The target was an Fe-S cluster protein from an unclassified Novosphingobium.

Target sequence: MLAAAMELTKYPWNEAYGLKGTARSRSCGSAIEICLSLDVDGNVSAIGLKPHACAVGQAAASIFAQGVVGLNRDQLRNARQSLATWLADGGFTPDWPGMALLEPAQKYPARHSAILLAWDAALDALSK

Starting minibinder: RSKEETRMIEFKKYSKILTGTLPYFLRMRDKYGKGEESKENFDAAEAQLAEVIRVFAEWLAAQ

The two are predicted to dock like this:
Amino acid sequence: MLAAAMELTKYPWNEAYGLKGTARSRSCGSAIEICLSLDVDGNVSAIGLKPHACAVGQAAASIFAQGVVGLNRDQLRNARQSLATWLADGGFTPDWPGMALLEPAQKYPARHSAILLAWDAALDALSK
Amino acid sequence: RSKEETRMIEFKKYSKILTGTLPYFLRMRDKYGKGEESKENFDAAEAQLAEVIRVFAEWLAAQ
Repeated sequence: MLAAAMELTKYPWNEAYGLKGTARSRSCGSAIEICLSLDVDGNVSAIGLKPHACAVGQAAASIFAQGVVGLNRDQLRNARQSLATWLADGGFTPDWPGMALLEPAQKYPARHSAILLAWDAALDALSK
Repeated sequence: RSKEETRMIEFKKYSKILTGTLPYFLRMRDKYGKGEESKENFDAAEAQLAEVIRVFAEWLAAQ
């Protein structure tokens, strides 16, 4: 978890990324702010992160950022749905780069909302 | 990349994690003091802050 969270410096906040979103965990006090830019085709081109979160939430935010560039809103919605299903039911981990680092947290339901924060914040940003 | 540039990159990584961890801990402390958070969740937040501080201090001492 800590090693993944150390990569957060690759995704600094940038006010020029015009799409802003937030999410907060209902089961704990973790929160995140995210800013995105899109290319002309509606795909994410850049991301900045401000996670104020538990260790799992910070790691998940880093993993999110490593895989999100090039995706559109429908792909993100589908990825969020796959992640939520895996958290609830187990089975094969979602096809997202670095997701295996989050596998130990699947068996801790209190951490599930922290894992989803970045996906939810990005979808919030894209709803505006 | 110089040794000084590498040291500053690593410093920023630890600084970023601490910047995300401290506000989270303060929020959990506030909730716990109001009876709105479990002891288990507060203890986990405290342990996270302690671990971040420990690893950062160990890294600083090695510089």

All structures and all changes in binding were computed predictions, not measurements.

Trial 1 changed the binder's Lys13 to His, Pro23 to His, Tyr24 to Trp and Ala44 to Leu, and scored far below the starting design. Lys13 had formed a salt bridge with target Glu7, Pro23 had rested on target His52, and Tyr24 had covered target Gly29, Ser30, Ala53 and Cys54. The variant could not be placed reliably, and no single substitution could be blamed.

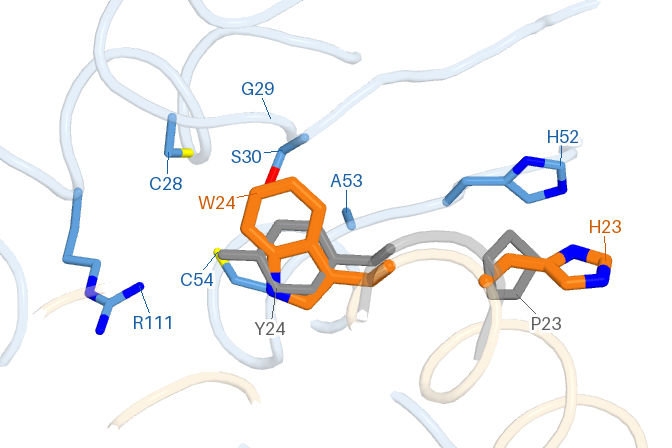
Tyr24 to Trp and Pro23 to His overlaid on the earlier pose, with old side chains gray, new ones orange, and target residues including His52 and Cys54 blue. The close-ups each come from a single predicted structure, whose polar contacts are dashed; the discussion ignores those that don't recur across predictions.

Trial 2 combined Lys12 to Glu, Ile17 to Arg, Lys31 to Asn and Glu37 to Lys, and was predicted to diminish binding greatly. No dependable complex emerged. Only Ile17 had made substantial contact, against target Leu2, Ala5 and Met6, so a charge in that nonpolar patch was a plausible, unproven cause.

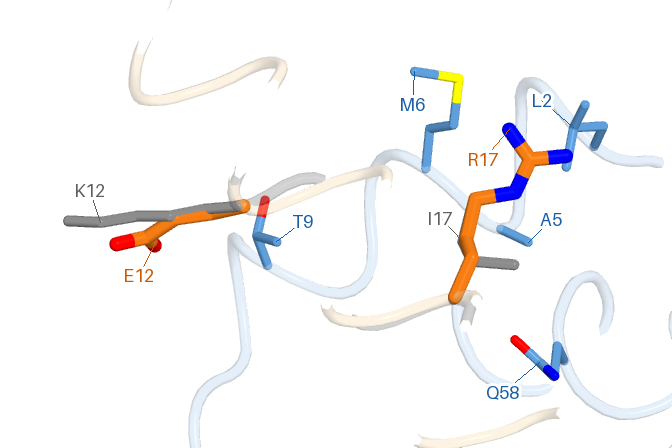
Ile17 to Arg and Lys12 to Glu on the earlier pose, near target Leu2, Met6 and Thr9.

In trial 3, Tyr24 to Phe scored about level with the parent, meaning the best design so far, and was not kept. Both rings lay against target Gly29, Ser30, Ala53 and Cys54, suggesting that the hydroxyl added little.

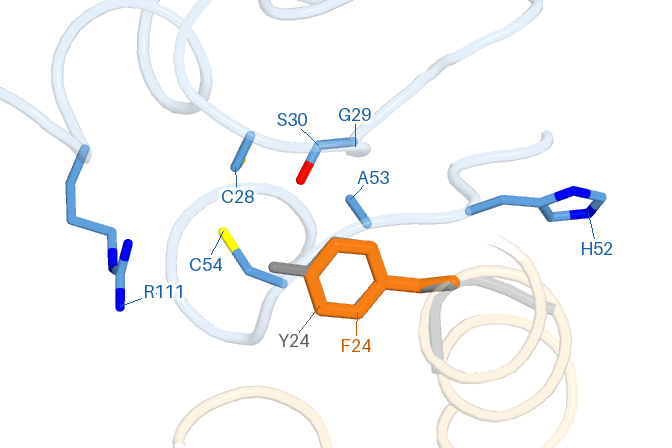
Tyr24 to Phe beside target Gly29, Ser30, Ala53 and Cys54.

Trial 4 made Lys12 to Glu, Tyr24 to Arg, Glu37 to Met and Ala44 to Pro, and scored far below the parent. Its placement was uncertain. Losing the aromatic ring could have hurt, as could putting proline, which lacks a backbone NH, in the binder's second helix.

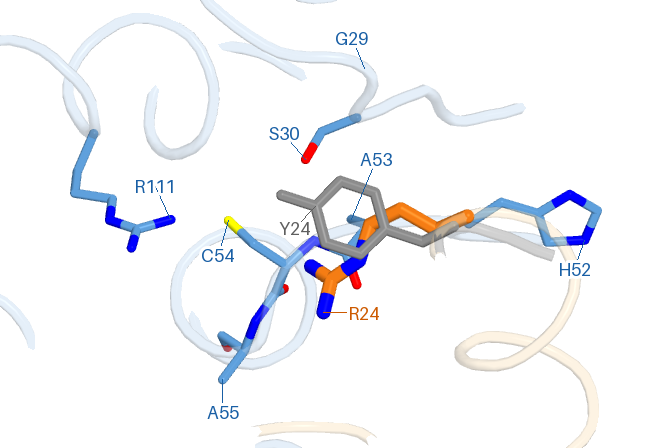
Tyr24 to Arg on the earlier pose, near target Ala53, Cys54 and Arg111.

Asn41 to Glu, in trial 5, was predicted to boost binding and gave the new parent. On the second helix, asparagine had only grazed target Ser27. The longer, negatively charged glutamate formed a salt bridge with target Arg111, the likely source of the gain.

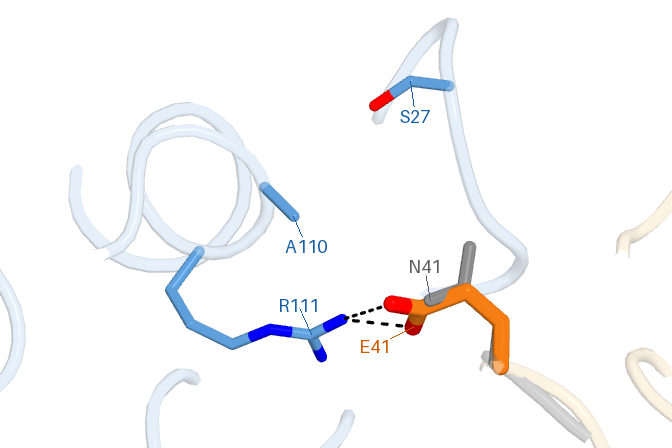
Asn41 to Glu with target Ser27, Ala110 and Arg111.

Trial 6 repeated Tyr24 to Phe on this parent; predicted binding hardly changed, and tyrosine stayed. The binder shifted, however, bringing the ring against target Cys28, Cys54 and Arg111. Its Thr21 gained a hydrogen bond to the backbone of target Ala55 while its Lys13 lost the salt bridge, so gains and losses may have cancelled.

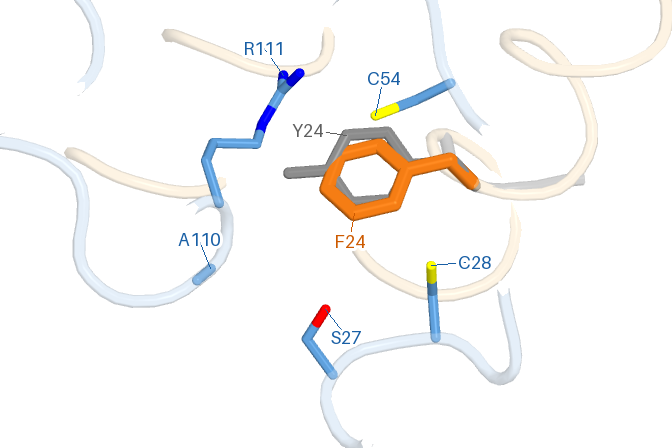
Tyr24 to Phe near target Cys28, Cys54 and Arg111, with the old binder overlaid on the new pose.

With Pro23 to Ser, trial 7 scored far below the parent. Proline, in the first helix, had leaned on target His52, whereas the serine variant had no reliable placement. Small, polar serine may have lacked the ring's packing surface or its effect on helix shape.

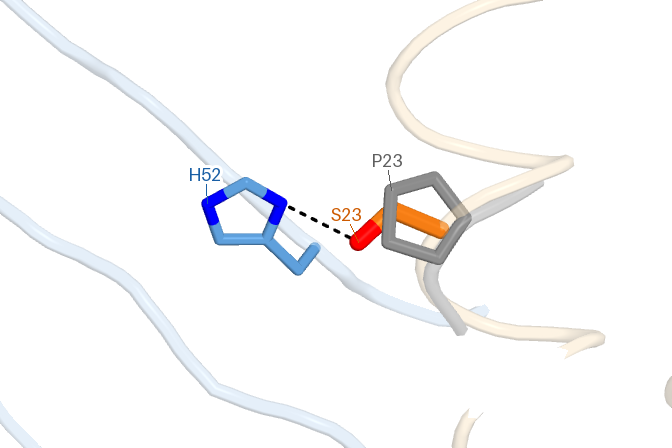
Pro23 to Ser beside target His52.

Trial 8, Glu41 to Gln, was predicted to diminish binding. The salt bridge gave way to glancing contact with target Ala110 and Arg111. Because glutamine is similar in size but neutral, the comparison pointed to charge as the useful property.

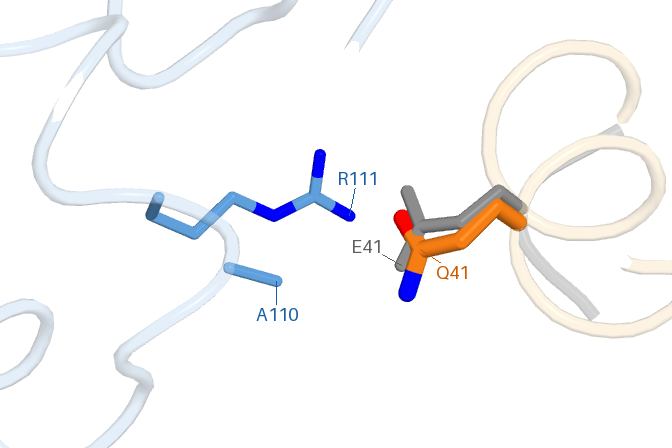
Glu41 to Gln beside target Ala110 and Arg111.

Lys16 to Gln, Arg27 to Asp, Glu37 to Ser and Val55 to Tyr together put trial 9 far below the parent. Lys16 had lain against target Leu8 and Thr9 and hydrogen-bonded to the target backbone at Leu49, as Arg27 had at Gly29. With no trustworthy new complex and four simultaneous substitutions, the cause remained open.

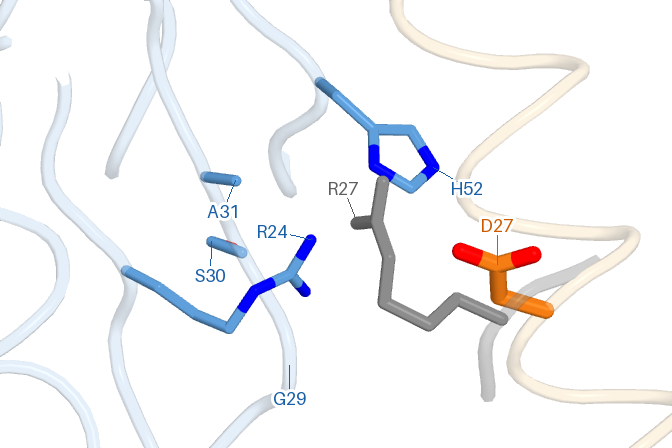
Arg27 to Asp near target Arg24, Gly29 and His52.

Trial 10 made Tyr24 to Arg alone, which was predicted to diminish binding sharply. The ring had covered target Gly29, Ser30, Ala53 and Cys54, and without it the binder found no convincing position. Since phenylalanine had been tolerated, this surface appeared to prefer an aromatic ring to a flexible, charged chain.

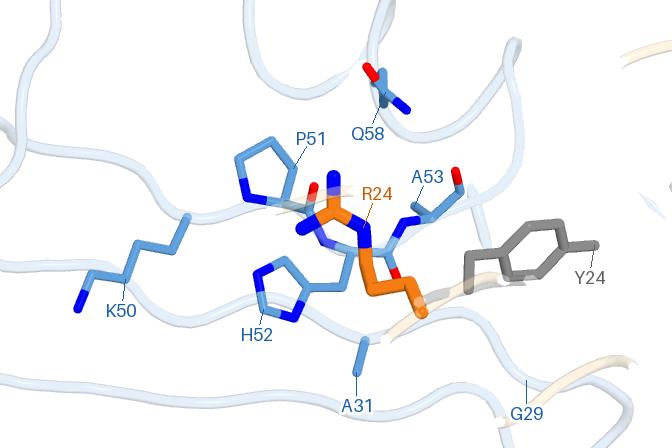
Tyr24 to Arg on the earlier pose, near target Gly29, His52 and Ala53.

In trial 11, Gly20 to Ala scored far above the parent and was carried forward. Glycine had only brushed the target, but alanine nestled against target Pro51 and Gln58 and made a backbone-to-backbone hydrogen bond with target Ala53. The methyl group probably filled a small gap and may have steadied the first helix, outweighing contacts lost by binder Lys13 and Gln48.

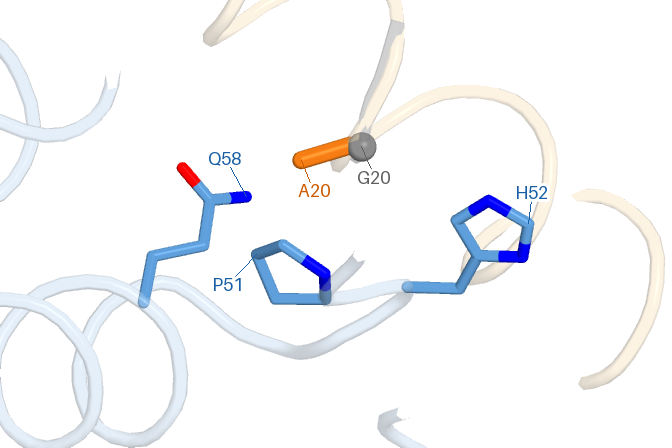
Gly20 to Ala with target Pro51, His52 and Gln58.

Lys13 to Gln left predicted binding essentially unchanged in trial 12, so the parent stood. Glutamine gave up the salt bridge to target Glu7, stayed against target Met6 and hydrogen-bonded to its backbone. One polar contact seemingly replaced another.

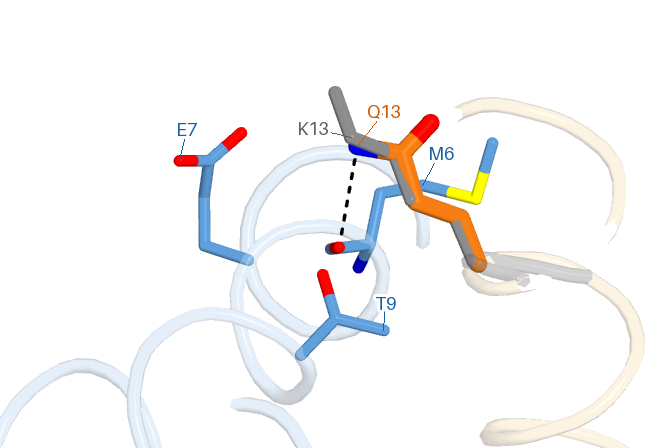
Lys13 to Gln with target Met6, Glu7 and Thr9.

Trial 13, Glu41 to Leu, scored below the parent. Leucine touched target Ala110 but could not pair with target Arg111, and contacts gained elsewhere apparently did not compensate. As with glutamine, the result suggested that the negative charge mattered.

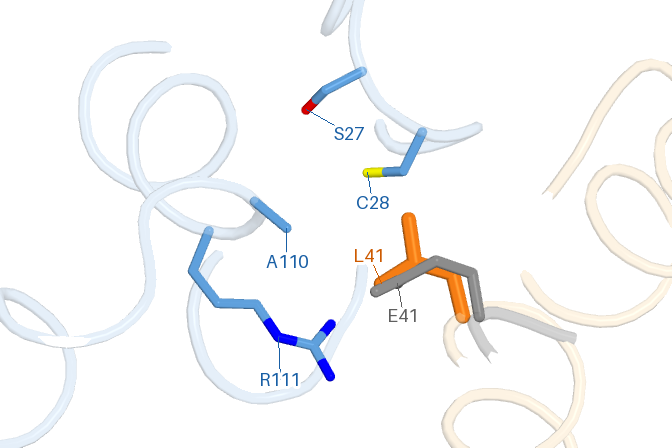
Glu41 to Leu near target Ala110 and Arg111.

Trial 14 combined Lys13 to Gln, Ala20 to Gly, Arg27 to Tyr and Glu58 to Ala. The set was predicted to boost binding, and all four entered the parent. The binder shifted, and Gln13, without lysine's salt bridge, hydrogen-bonded to target Gln58 and the backbone of target Ala5. Tyr27 removed a positive charge from near target Arg24, lay against target Ser27 and Cys28, and hydrogen-bonded to the Ser27 backbone.

Gly20 surrendered alanine's packing, while binder position 58 made no steady contact before or after. Elsewhere, binder Ile9 and Glu10 reached target Thr9 and Met6, respectively. The new arrangement may explain why losing the previously helpful alanine was tolerated, but no substitution could be credited alone.

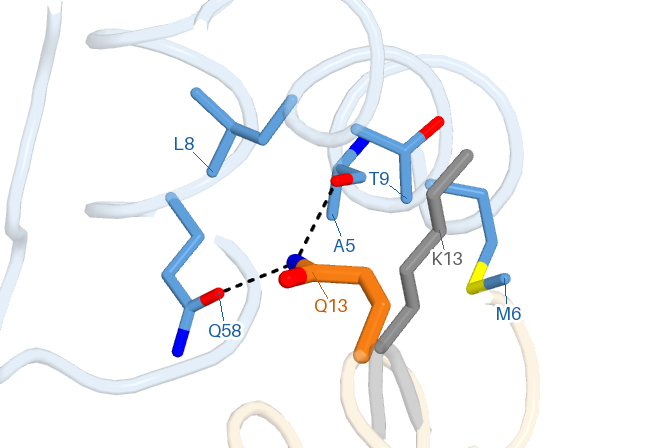
Lys13 to Gln near target Ala5, Met6 and Gln58, with the old binder overlaid on the new pose.

Thr21 to Lys, in trial 15, was predicted to diminish binding severely. Threonine had sat against target Cys54 and hydrogen-bonded to the backbone of target Ala55. The variant could not be positioned with confidence, perhaps because long, charged lysine did not fit so near the target backbone.

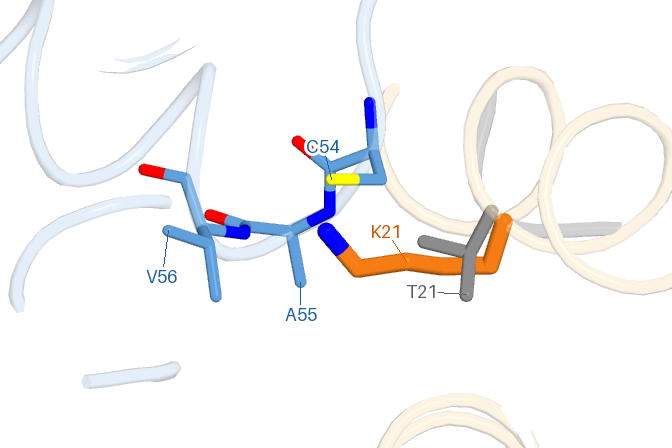
Thr21 to Lys on the earlier pose, near target Cys54, Ala55 and Val56.

In trial 16, Glu10 to Ser scored far below the parent. Glutamate had rested against target Met6, whereas the shorter serine made no lasting contact. The binder moved, and its Gln13 lost the bonds to target Ala5 and Gln58, though it gained one to the Met6 backbone. Glutamate's reach may have helped hold the parent's arrangement.

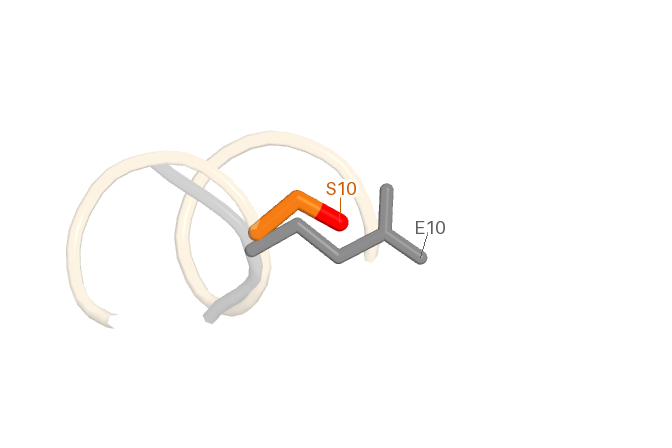
Glu10 to Ser, with the old binder overlaid on the new pose.

The best design came from trial 14 and scored far above the start, with a confidently predicted interface. Its net substitutions were Lys13 to Gln, Arg27 to Tyr, Asn41 to Glu and Glu58 to Ala.

Final sequence: RSKEETRMIEFKQYSKILTGTLPYFLYMRDKYGKGEESKEEFDAAEAQLAEVIRVFAAWLAAQ

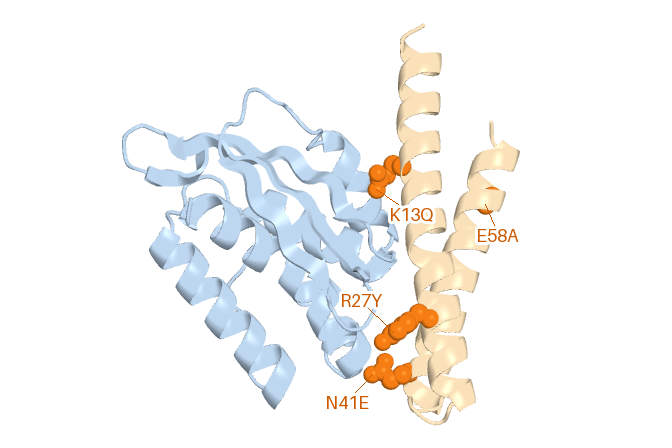
The final complex, with the target pale blue, the binder pale orange and side chains that differ from the start as orange spheres.

Overall, the predictions favored a first helix that covered target Ala5 and Met6 with nonpolar Ile17, and flanked Met6 with Tyr14 and the long Glu10. Further along, they favored small, hydrogen-bonding Thr21 at target Cys54 and Ala55, proline at binder position 23, and tyrosine or phenylalanine at 24. Binder Gln13 and Tyr27 supplied hydrogen bonds in the best design, although their benefit was seen only within a group of substitutions. Binder position 20 was small in every parent, and the better choice seemed to depend on context.

On the second helix, Gln48 hydrogen-bonded to target Val56 and Arg111, while Val52 and Val55 covered target Leu2. Glu41 was favored over asparagine, glutamine and leucine while it paired with target Arg111; in the final complex it instead met target Tyr108 and Ala110. The predictions argued against long, positively charged side chains at binder positions 21 and 24, and against serine at 10 or 23.